Student: The target is ribokinase from Coriobacteriia.
Target sequence: MADRGIVAVFGSMNMDLSVACERMPRAGETVGGSGFITNAGGKGANQAVAAARMGVRTCMIGAVGRDAFGDVLVAGLQDAGVDCDFVARRDDVETGTATIIRCESDNRIVLSPGANHALAGEDVACALRRLVADGLDGDANDIAPAAGSVFIAQGECGLMATAAALSCAHRLGFYTVFNPAPACELPAEAWPAVDLVCPNETECQALTGILPADDASCVAALNALLAKGAGAAVITLGGAGSVTFGDGGELLRMPALSSTVVDTTAAGDTFIGALAAARLKGLPLFECMAAGARASAVTVSRLGAQQSIPTRAEVEHWFC
Starting minibinder, our first parent sequence: MTPGEQLFLLEKNTKLVREAVRRFREEYADDPDAQKIIVDPAELEGEHIVITVYGGDKEDVFRF

Predicted structure:
């Protein structure tokens, strides 16, 4: 059963372009910089890599430009074991980028969504229907119906496309996970199609007006997320772990595991992808959060974004 | 705490939390305010796993 299921991710693929300078340029100014680097990123890509590296079948739905950055991003996903058959290569728009200017005490980011906004909800729905239909039409018989399968979306590909994709995935029978990162409000009618909403604490505050800090505010925030119509809610709290409601409505806390914190860049995406992989394997929600916590602990202990995301074997070895 | 101890607590937390909550609900079944339950993360106390459950003004500590 689990070996026929899939984690399908609709989301962003970005090339991050980063350069350091001594101070931020003023209007009209040209300053010298150093340490130019590029990194593969995008929350969709990171969450797909995280799920694939946990050893589950993973498919990316998204778009890049027909350009060198798009080629690098797709190759990186394929190297991580992500199926990219549903990544569109667009001639009419460039690959998404984030331009990052780093100064000692001030970082600034200009985001060009590019191709990440190129898919409409119907494009994603078509990809999902083809993914399911290929399991029914001969040689793709090992693609299972959506039973046990997970669909993940975030806030980087356009709200209307994302809402429509969640609704379609839900109707098809996927377990739908919405990561509202960066913070974004779905249309009211879309929330019942979200089986699990998973924000961090600042995204939770943006969505609910409540910053989860203590037991009472965590309860209030979880209730506010459920009142939108989501089937379940998990809030990540960084070093304080994560919270959810148990089956009886009790507040449950999953602790963060102790590790030396080196780089938190991909921690949230690792948590989501590992959670999804555990859900595909049939684990109940609190145990899926444990899988997320284990994988995130490894991610934060090492440098990088996508490259810090562990495999299942690395997670198992780390905790031996 | 060692990585092995952290993993042990993480694995036990899910099952023991369910049992601790079951016992708490049974003990305070007649108190509606005690049904608003909060569970602390599991801790080690010697060789026992300790789970603290709150409900309203009630608190119980369960040792496993």

Tutor: Structures and outcomes alike come from computation, by scoring modelled interfaces; none of it was measured in an experiment.

Student: Then the first step is E11I. Glu11 sits on the binder's first helix and forms a salt bridge with the target's Arg294. How does the E11I variant compare with the parent sequence in its affinity for the target?

Tutor: It is predicted to fall far short of the parent, so Glu11 stays. The model no longer places the variant on the target with any confidence, so no contacts can be read for Ile11. The likely reason is charge: isoleucine has none to pair with Arg294.

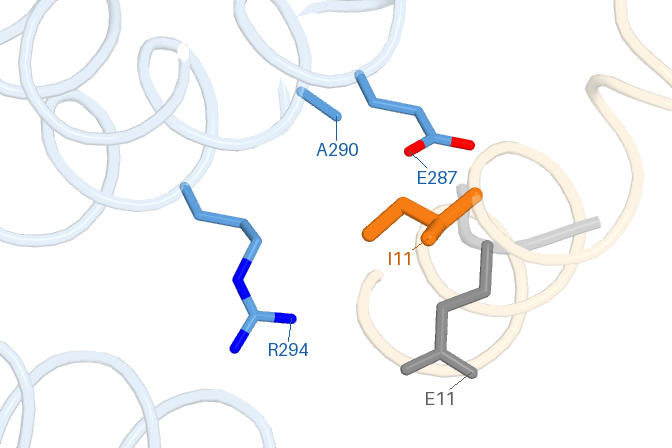
Close-up of E11I with target residues Glu287, Ala290 and Arg294; the old side chain is gray, the new one orange and the target's residues blue. Throughout, dashed lines are the polar contacts of just the one model drawn; the text goes by what most predictions agree on, which may be fewer bonds.

Student: Next comes I38V. Ile38 is in a binder loop, against the target's Asp215 and Leu251. Does I38V reduce the binder's affinity for the target?

Tutor: No, the prediction is that it raises it, so I38V is carried into the parent sequence. Val38 still lies against Asp215 and Leu251, so the contact list doesn't explain the gain. Perhaps the slightly smaller side chain simply fits better there.

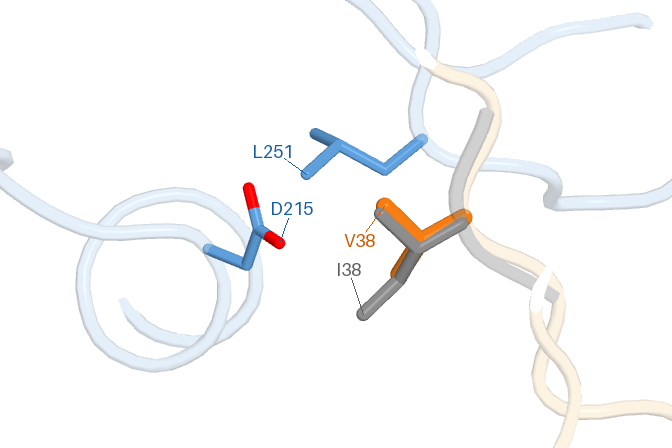
Close-up of I38V with target residues Asp215 and Leu251.

Student: The next step edits that position again: L7I/V38F. Leu7, on the first helix, touches the target's Arg294 and Phe319, while Val38 touches Asp215 and Leu251. Sort L7I/V38F into one of three bins: stronger binder, weaker binder, or no change.

Tutor: Weaker binder, according to the predictions, so both edits are dropped. Ile7 keeps Phe319 but loses Arg294. Phe38 holds its two neighbours and adds the target's Val219, and elsewhere Pro3 meets Phe319 and Glu11 pairs with Arg294. More contacts, then, but a poorer result. Phe38 may be too bulky for its site, though the pair can't tell us which edit does the harm.

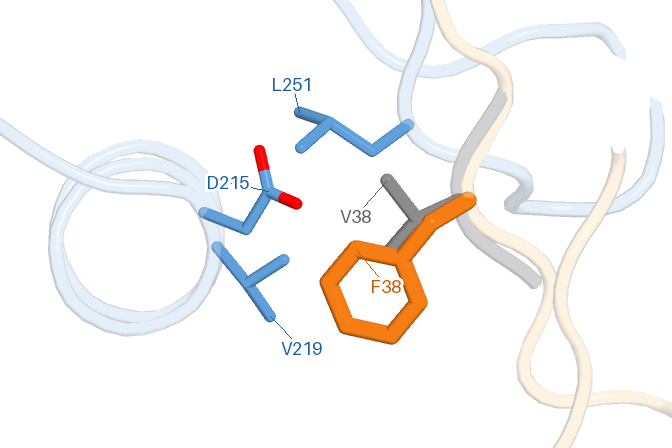
Close-up of V38F with target residues Asp215, Val219 and Leu251.

Student: Now L10N/P41E. Leu10 is on the first helix, among the target's Met254, Pro255, Leu257, Ala290 and Arg294. Pro41, in a loop, rests on Arg253 and Pro255. Is L10N/P41E an upgrade?

Tutor: No, it is predicted to be a severe downgrade, and the parent sequence stands. The modelled complex loses its definite arrangement, so neither new residue has contacts we can trust. Asparagine is polar where leucine was greasy, which probably suits those mostly nonpolar neighbours badly, but P41E could share the blame.

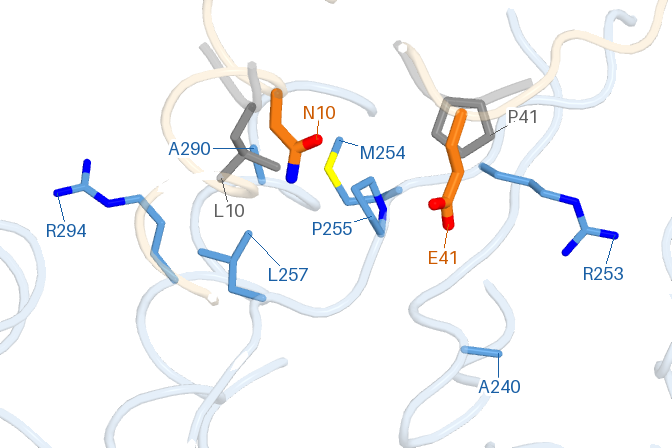
Close-up of L10N/P41E, the variant laid onto the earlier design's pose, with target residues Ala240, Arg253, Met254, Pro255, Leu257, Ala290 and Arg294.

Student: The next step is Y54R, on the binder's second strand. Tyr54 has no steady contact with the target in this parent. How would the Y54R variant compare with it in affinity?

Tutor: It falls short of the parent in the predictions, so Tyr54 is kept. Yet Arg54 does gain something, a salt bridge with the target's Asp215, and Gln6 now reaches Phe319. Against that, Arg18 loses its salt bridge with Glu287, and Arg25 loses its packing against Gly248. My inference is that one new charge pair doesn't repay those losses.

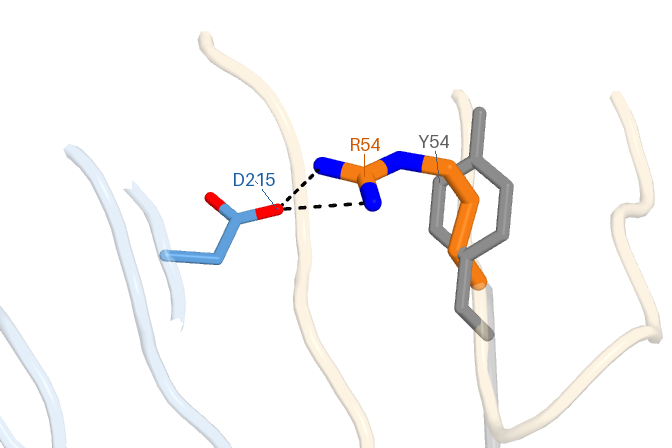
Close-up of Y54R with target residue Asp215.

Student: Then Q6K/V17M, both on the first helix. Gln6 lies against the target's Ser258, and its side chain hydrogen-bonds to that residue's backbone. Val17 only grazes Leu252. Does Q6K/V17M reduce the binder's affinity for the target?

Tutor: Yes, and by a wide margin in the predictions, so neither edit is kept. The binder has no dependable placement, which leaves the contacts of Lys6 and Met17 unknown. Lysine brings a positive charge where a neutral side chain had been bonding, which may not suit Ser258. Still, the two edits came together, so that is only a suspicion.

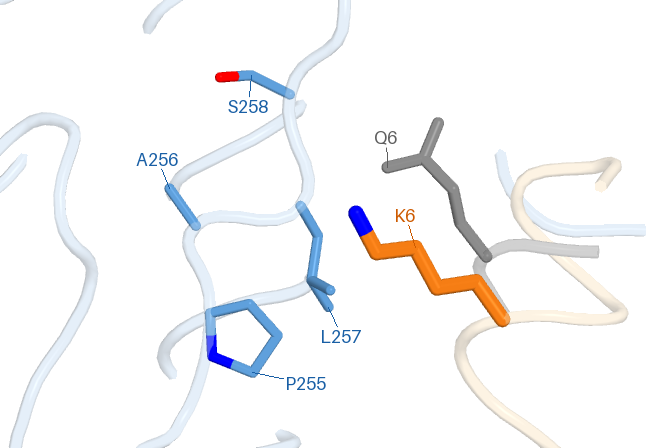
Close-up of Q6K with target residues Pro255, Ala256, Leu257 and Ser258.

Student: Let's take L10H/N13E. Leu10 has the same five target neighbours as before, and Asn13, further along the helix, touches Phe286. Which bin: stronger binder, weaker binder, or no change?

Tutor: Weaker binder, and the predicted drop is large. The parent sequence remains as it was. Again the model can't settle on how the two proteins meet, so there are no new contacts to describe. Both edits add polarity beside nonpolar neighbours, histidine near Leu257 and glutamate near Phe286, and that is a plausible cause. The step can't divide it between them.

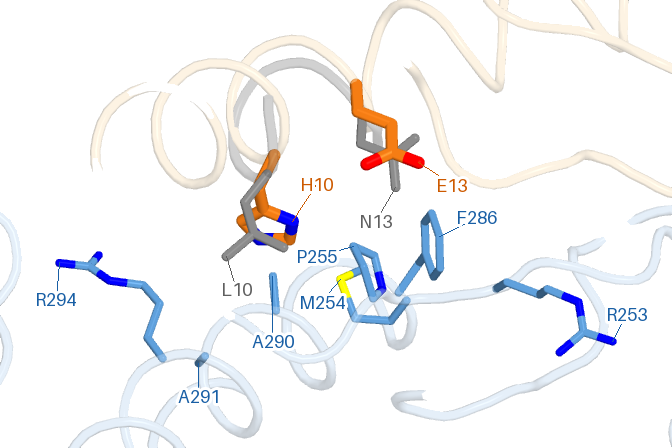
Close-up of L10H/N13E, the variant laid onto the earlier design's pose, with target residues Arg253, Met254, Pro255, Phe286, Ala290, Ala291 and Arg294.

Student: Now T14V/E59R. Thr14, on the first helix, lies against the target's Phe286 and Glu287 and hydrogen-bonds to Glu287. Glu59, on the third strand, has no steady target contact. Is T14V/E59R an upgrade?

Tutor: Yes, a predicted upgrade, and both edits join the parent sequence. Val14 still packs against Phe286 and Glu287 but gives up the hydrogen bond. Arg59 makes no steady contact either. Elsewhere, Pro3 meets Phe319, and Arg18 trades its salt bridge with Glu287 for one with Asp247. Nonpolar valine may suit Phe286 better than threonine does, but E59R could also contribute.

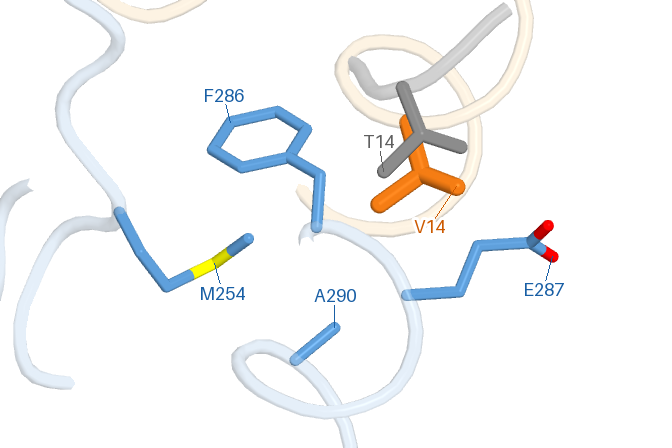
Close-up of T14V with target residues Met254, Phe286, Glu287 and Ala290.

Student: The next step is P3F, near the start of the first helix, where Pro3 packs against the target's Phe319. How does this variant compare with the new parent?

Tutor: Its predicted affinity is far below the parent's, so Pro3 stays. Phe3 still touches Phe319, so the listed contact survives while the result collapses. The contacts don't explain that. Phenylalanine's greater bulk may be a problem here, but that is a guess.

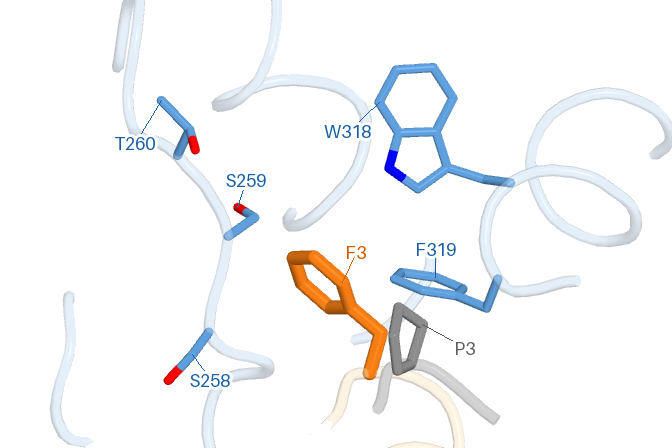
Close-up of P3F with target residues Ser258, Ser259, Thr260, Trp318 and Phe319.

Student: Position 10 comes up alone this time, as L10G. Leu10 touches the target's Met254, Leu257, Ala290 and Arg294 in this parent. Does L10G reduce the binder's affinity for the target?

Tutor: Yes, it is predicted to cut it heavily, and Leu10 is retained. The variant has no reliable docked position, so Gly10 has no contacts to report. Glycine has no side chain to fill the space leucine occupied, which is the probable reason. Because this edit stands alone, the loss belongs to position 10.

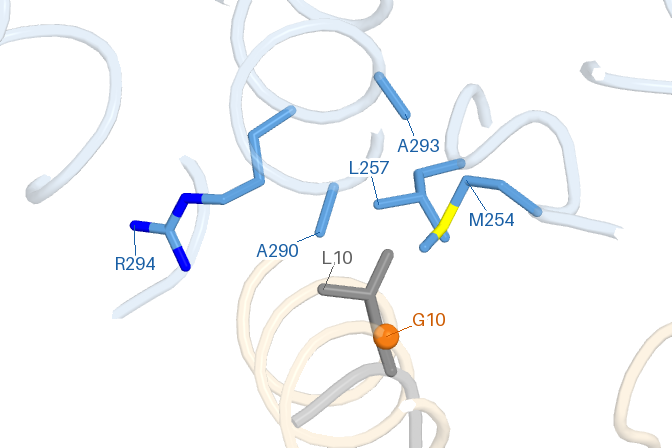
Close-up of L10G with target residues Met254, Leu257, Ala290, Ala293 and Arg294.

Student: Next, Q6A/V39P. Gln6 packs on Ser258, with its side chain bonded to that residue's backbone. Val39, in a loop, makes a backbone-to-backbone hydrogen bond with the target's Leu251 and packs on Leu252. Stronger, weaker, or no change?

Tutor: Weaker, with a large predicted loss, so the parent sequence is unchanged. The model gives no trustworthy contacts for Ala6 or Pro39. Alanine's side chain can't form a hydrogen bond as glutamine's does, which may matter at Ser258. V39P alters a second bonding site, however, so the cause remains open.

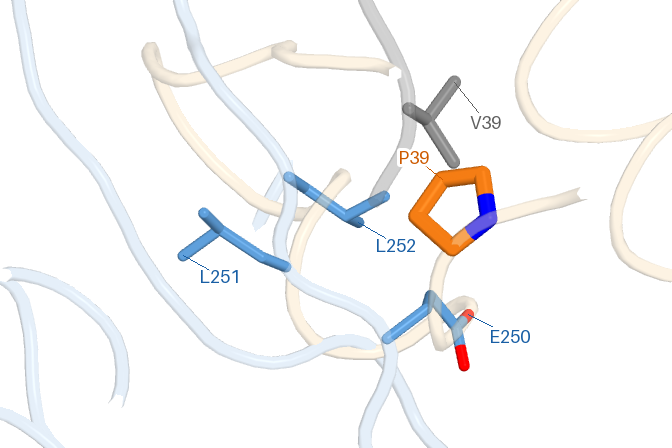
Close-up of V39P, the variant laid onto the earlier design's pose, with target residues Glu250, Leu251 and Leu252.

Student: Then L7F/R25H, both on the first helix. Leu7 packs on Arg294 and Phe319. Arg25 has a salt bridge with the target's Glu250, and its side chain hydrogen-bonds to the backbone of Gly248. Is this pair an upgrade?

Tutor: No, a steep downgrade in the predictions, and neither edit is kept. The interface can't be modelled with confidence, so the new residues' contacts are unknown. Histidine is smaller than arginine and less reliably charged, so it may serve Glu250 poorly. The larger Phe7 is an equally open suspect.

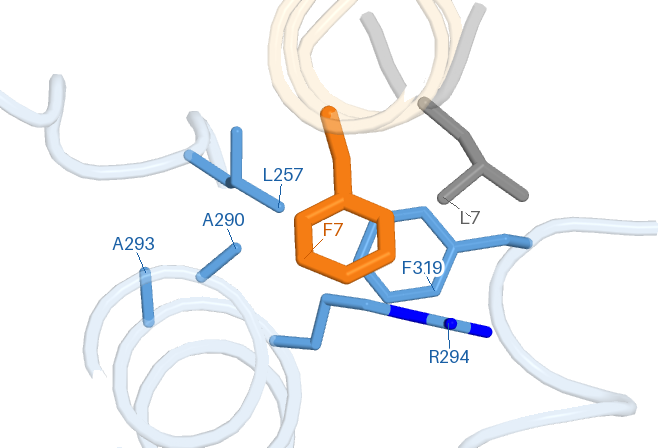
Close-up of L7F, the variant laid onto the earlier design's pose, with target residues Leu257, Ala290, Ala293, Arg294 and Phe319.

Student: Now L7I/I37P. Leu7 has the contacts I just gave. Ile37, in a loop, packs on Glu250 and shares a backbone-to-backbone hydrogen bond with Leu251. How should this variant compare with the parent in affinity?

Tutor: It outperforms the parent in the predictions, so both edits are carried forward. Ile7 keeps Arg294 and Phe319, and Pro37 keeps both its packing and its backbone bond. In addition, Glu11 forms its salt bridge with Arg294 and Lys36 packs on Gly249. The regained charge pair may help, but the step doesn't show which edit brings the benefit.

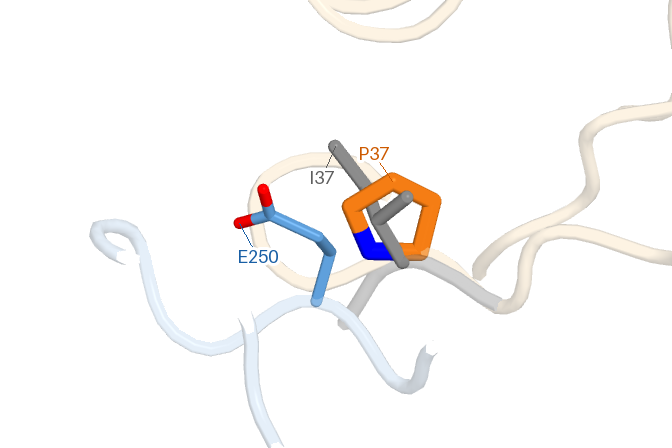
Close-up of I37P with target residue Glu250.

Student: With that parent, the next step is L10F/Y54A. Leu10 touches Met254, Pro255, Leu257, Ala290 and Arg294, and Tyr54 now hydrogen-bonds to the target's Asp215. Does L10F/Y54A reduce affinity?

Tutor: Yes, drastically, by the model's estimate, so both original residues stay. No clear binding arrangement emerges, and the contacts of Phe10 and Ala54 can't be read. Phenylalanine is greasy like leucine but larger, so size may be the trouble. Alanine also can't replace tyrosine's side-chain hydrogen bond, and the two effects can't be separated.

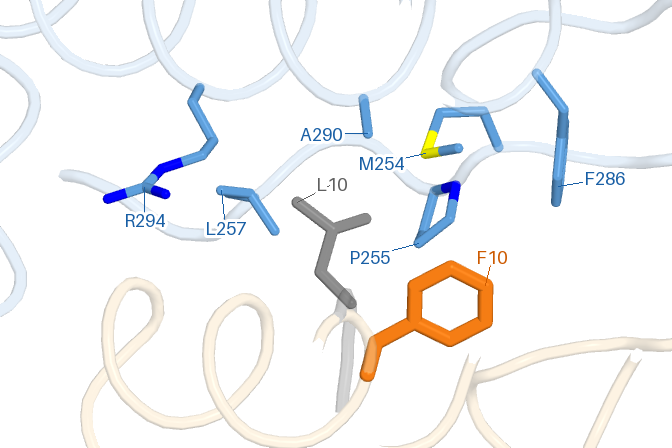
Close-up of L10F, the variant laid onto the earlier design's pose, with target residues Met254, Pro255, Leu257, Phe286, Ala290 and Arg294.

Student: Another pair is L10V/V21A, both on the first helix. Leu10 has those same five neighbours, and Val21 packs on Glu250. Into which of the three bins does it go?

Tutor: Weaker binder, as predicted, and the parent sequence is kept. Val10 holds only Leu257, while Ala21 still touches Glu250. Elsewhere Gln6 gains Leu257, Asn13 gains Phe286 and Val17 gains Leu252. Valine is probably too short to replace leucine's wide contact, though V21A may add to the loss.

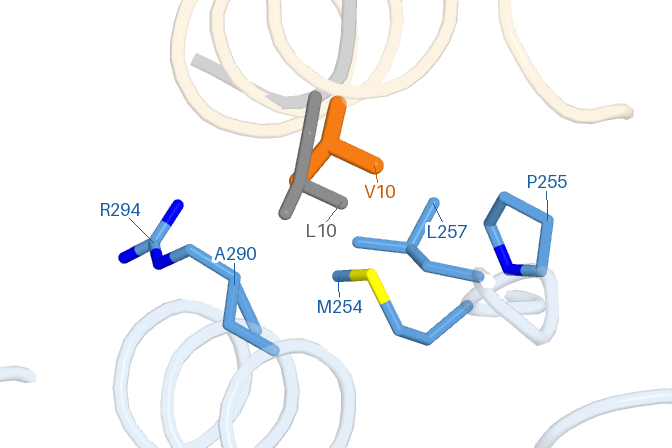
Close-up of L10V with target residues Met254, Pro255, Leu257, Ala290 and Arg294.

Student: So which design comes out on top?

Tutor: The parent sequence as it now stands, carrying L7I, T14V, I37P, I38V and E59R. It is predicted to bind far better than the starting design.
Final sequence: MTPGEQIFLLEKNVKLVREAVRRFREEYADDPDAQKPVVDPAELEGEHIVITVYGGDKRDVFRF

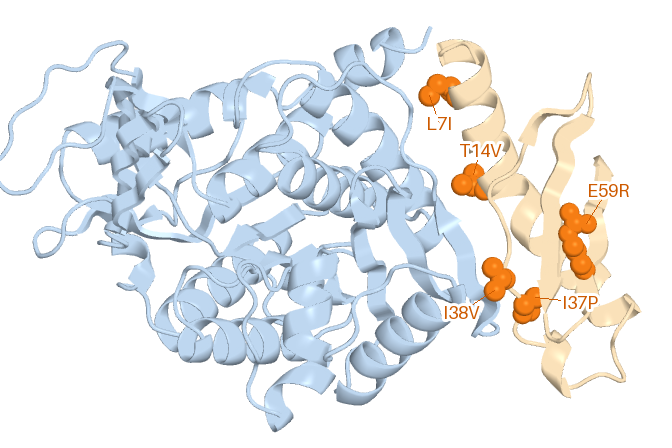
The whole final complex, with the target pale blue, the binder pale orange and the side chains that differ from the start shown as orange spheres.

Student: What does this target want from a binder?

Tutor: The predictions favor a first helix with a greasy core and charged or polar partners around it. Position 10 is the clearest case: it wants leucine, among Met254, Pro255, Leu257, Ala290 and Arg294. Asparagine, histidine, glycine, phenylalanine and valine all fare worse there, though only glycine was tried alone. Position 11 wants a negative charge for Arg294, and position 3 favors proline over phenylalanine beside Phe319.

At position 14, valine against Phe286 looks acceptable without threonine's hydrogen bond, although its gain came alongside E59R. Position 7 is less settled: isoleucine appears in one weaker pair and one stronger pair, while phenylalanine was tried only with R25H. Keeping Gln6 for Ser258 and Arg25 for Gly248 and Glu250 is sensible, but their replacements were never tested alone.

In the loop, valine is favored at 38 beside Asp215 and Leu251, and phenylalanine there is doubtful. Proline is tolerated at 37, at least alongside L7I, but suspect at 39, where it came with Q6A. On the second strand, keep Tyr54 near Asp215, since arginine does worse despite its salt bridge.

Above all, avoid polar, missing or badly sized side chains at position 10, and avoid losing the charge at 11. And don't judge an edit by its contact count: a new contact can accompany a weaker prediction, and an unchanged one can hide a large loss.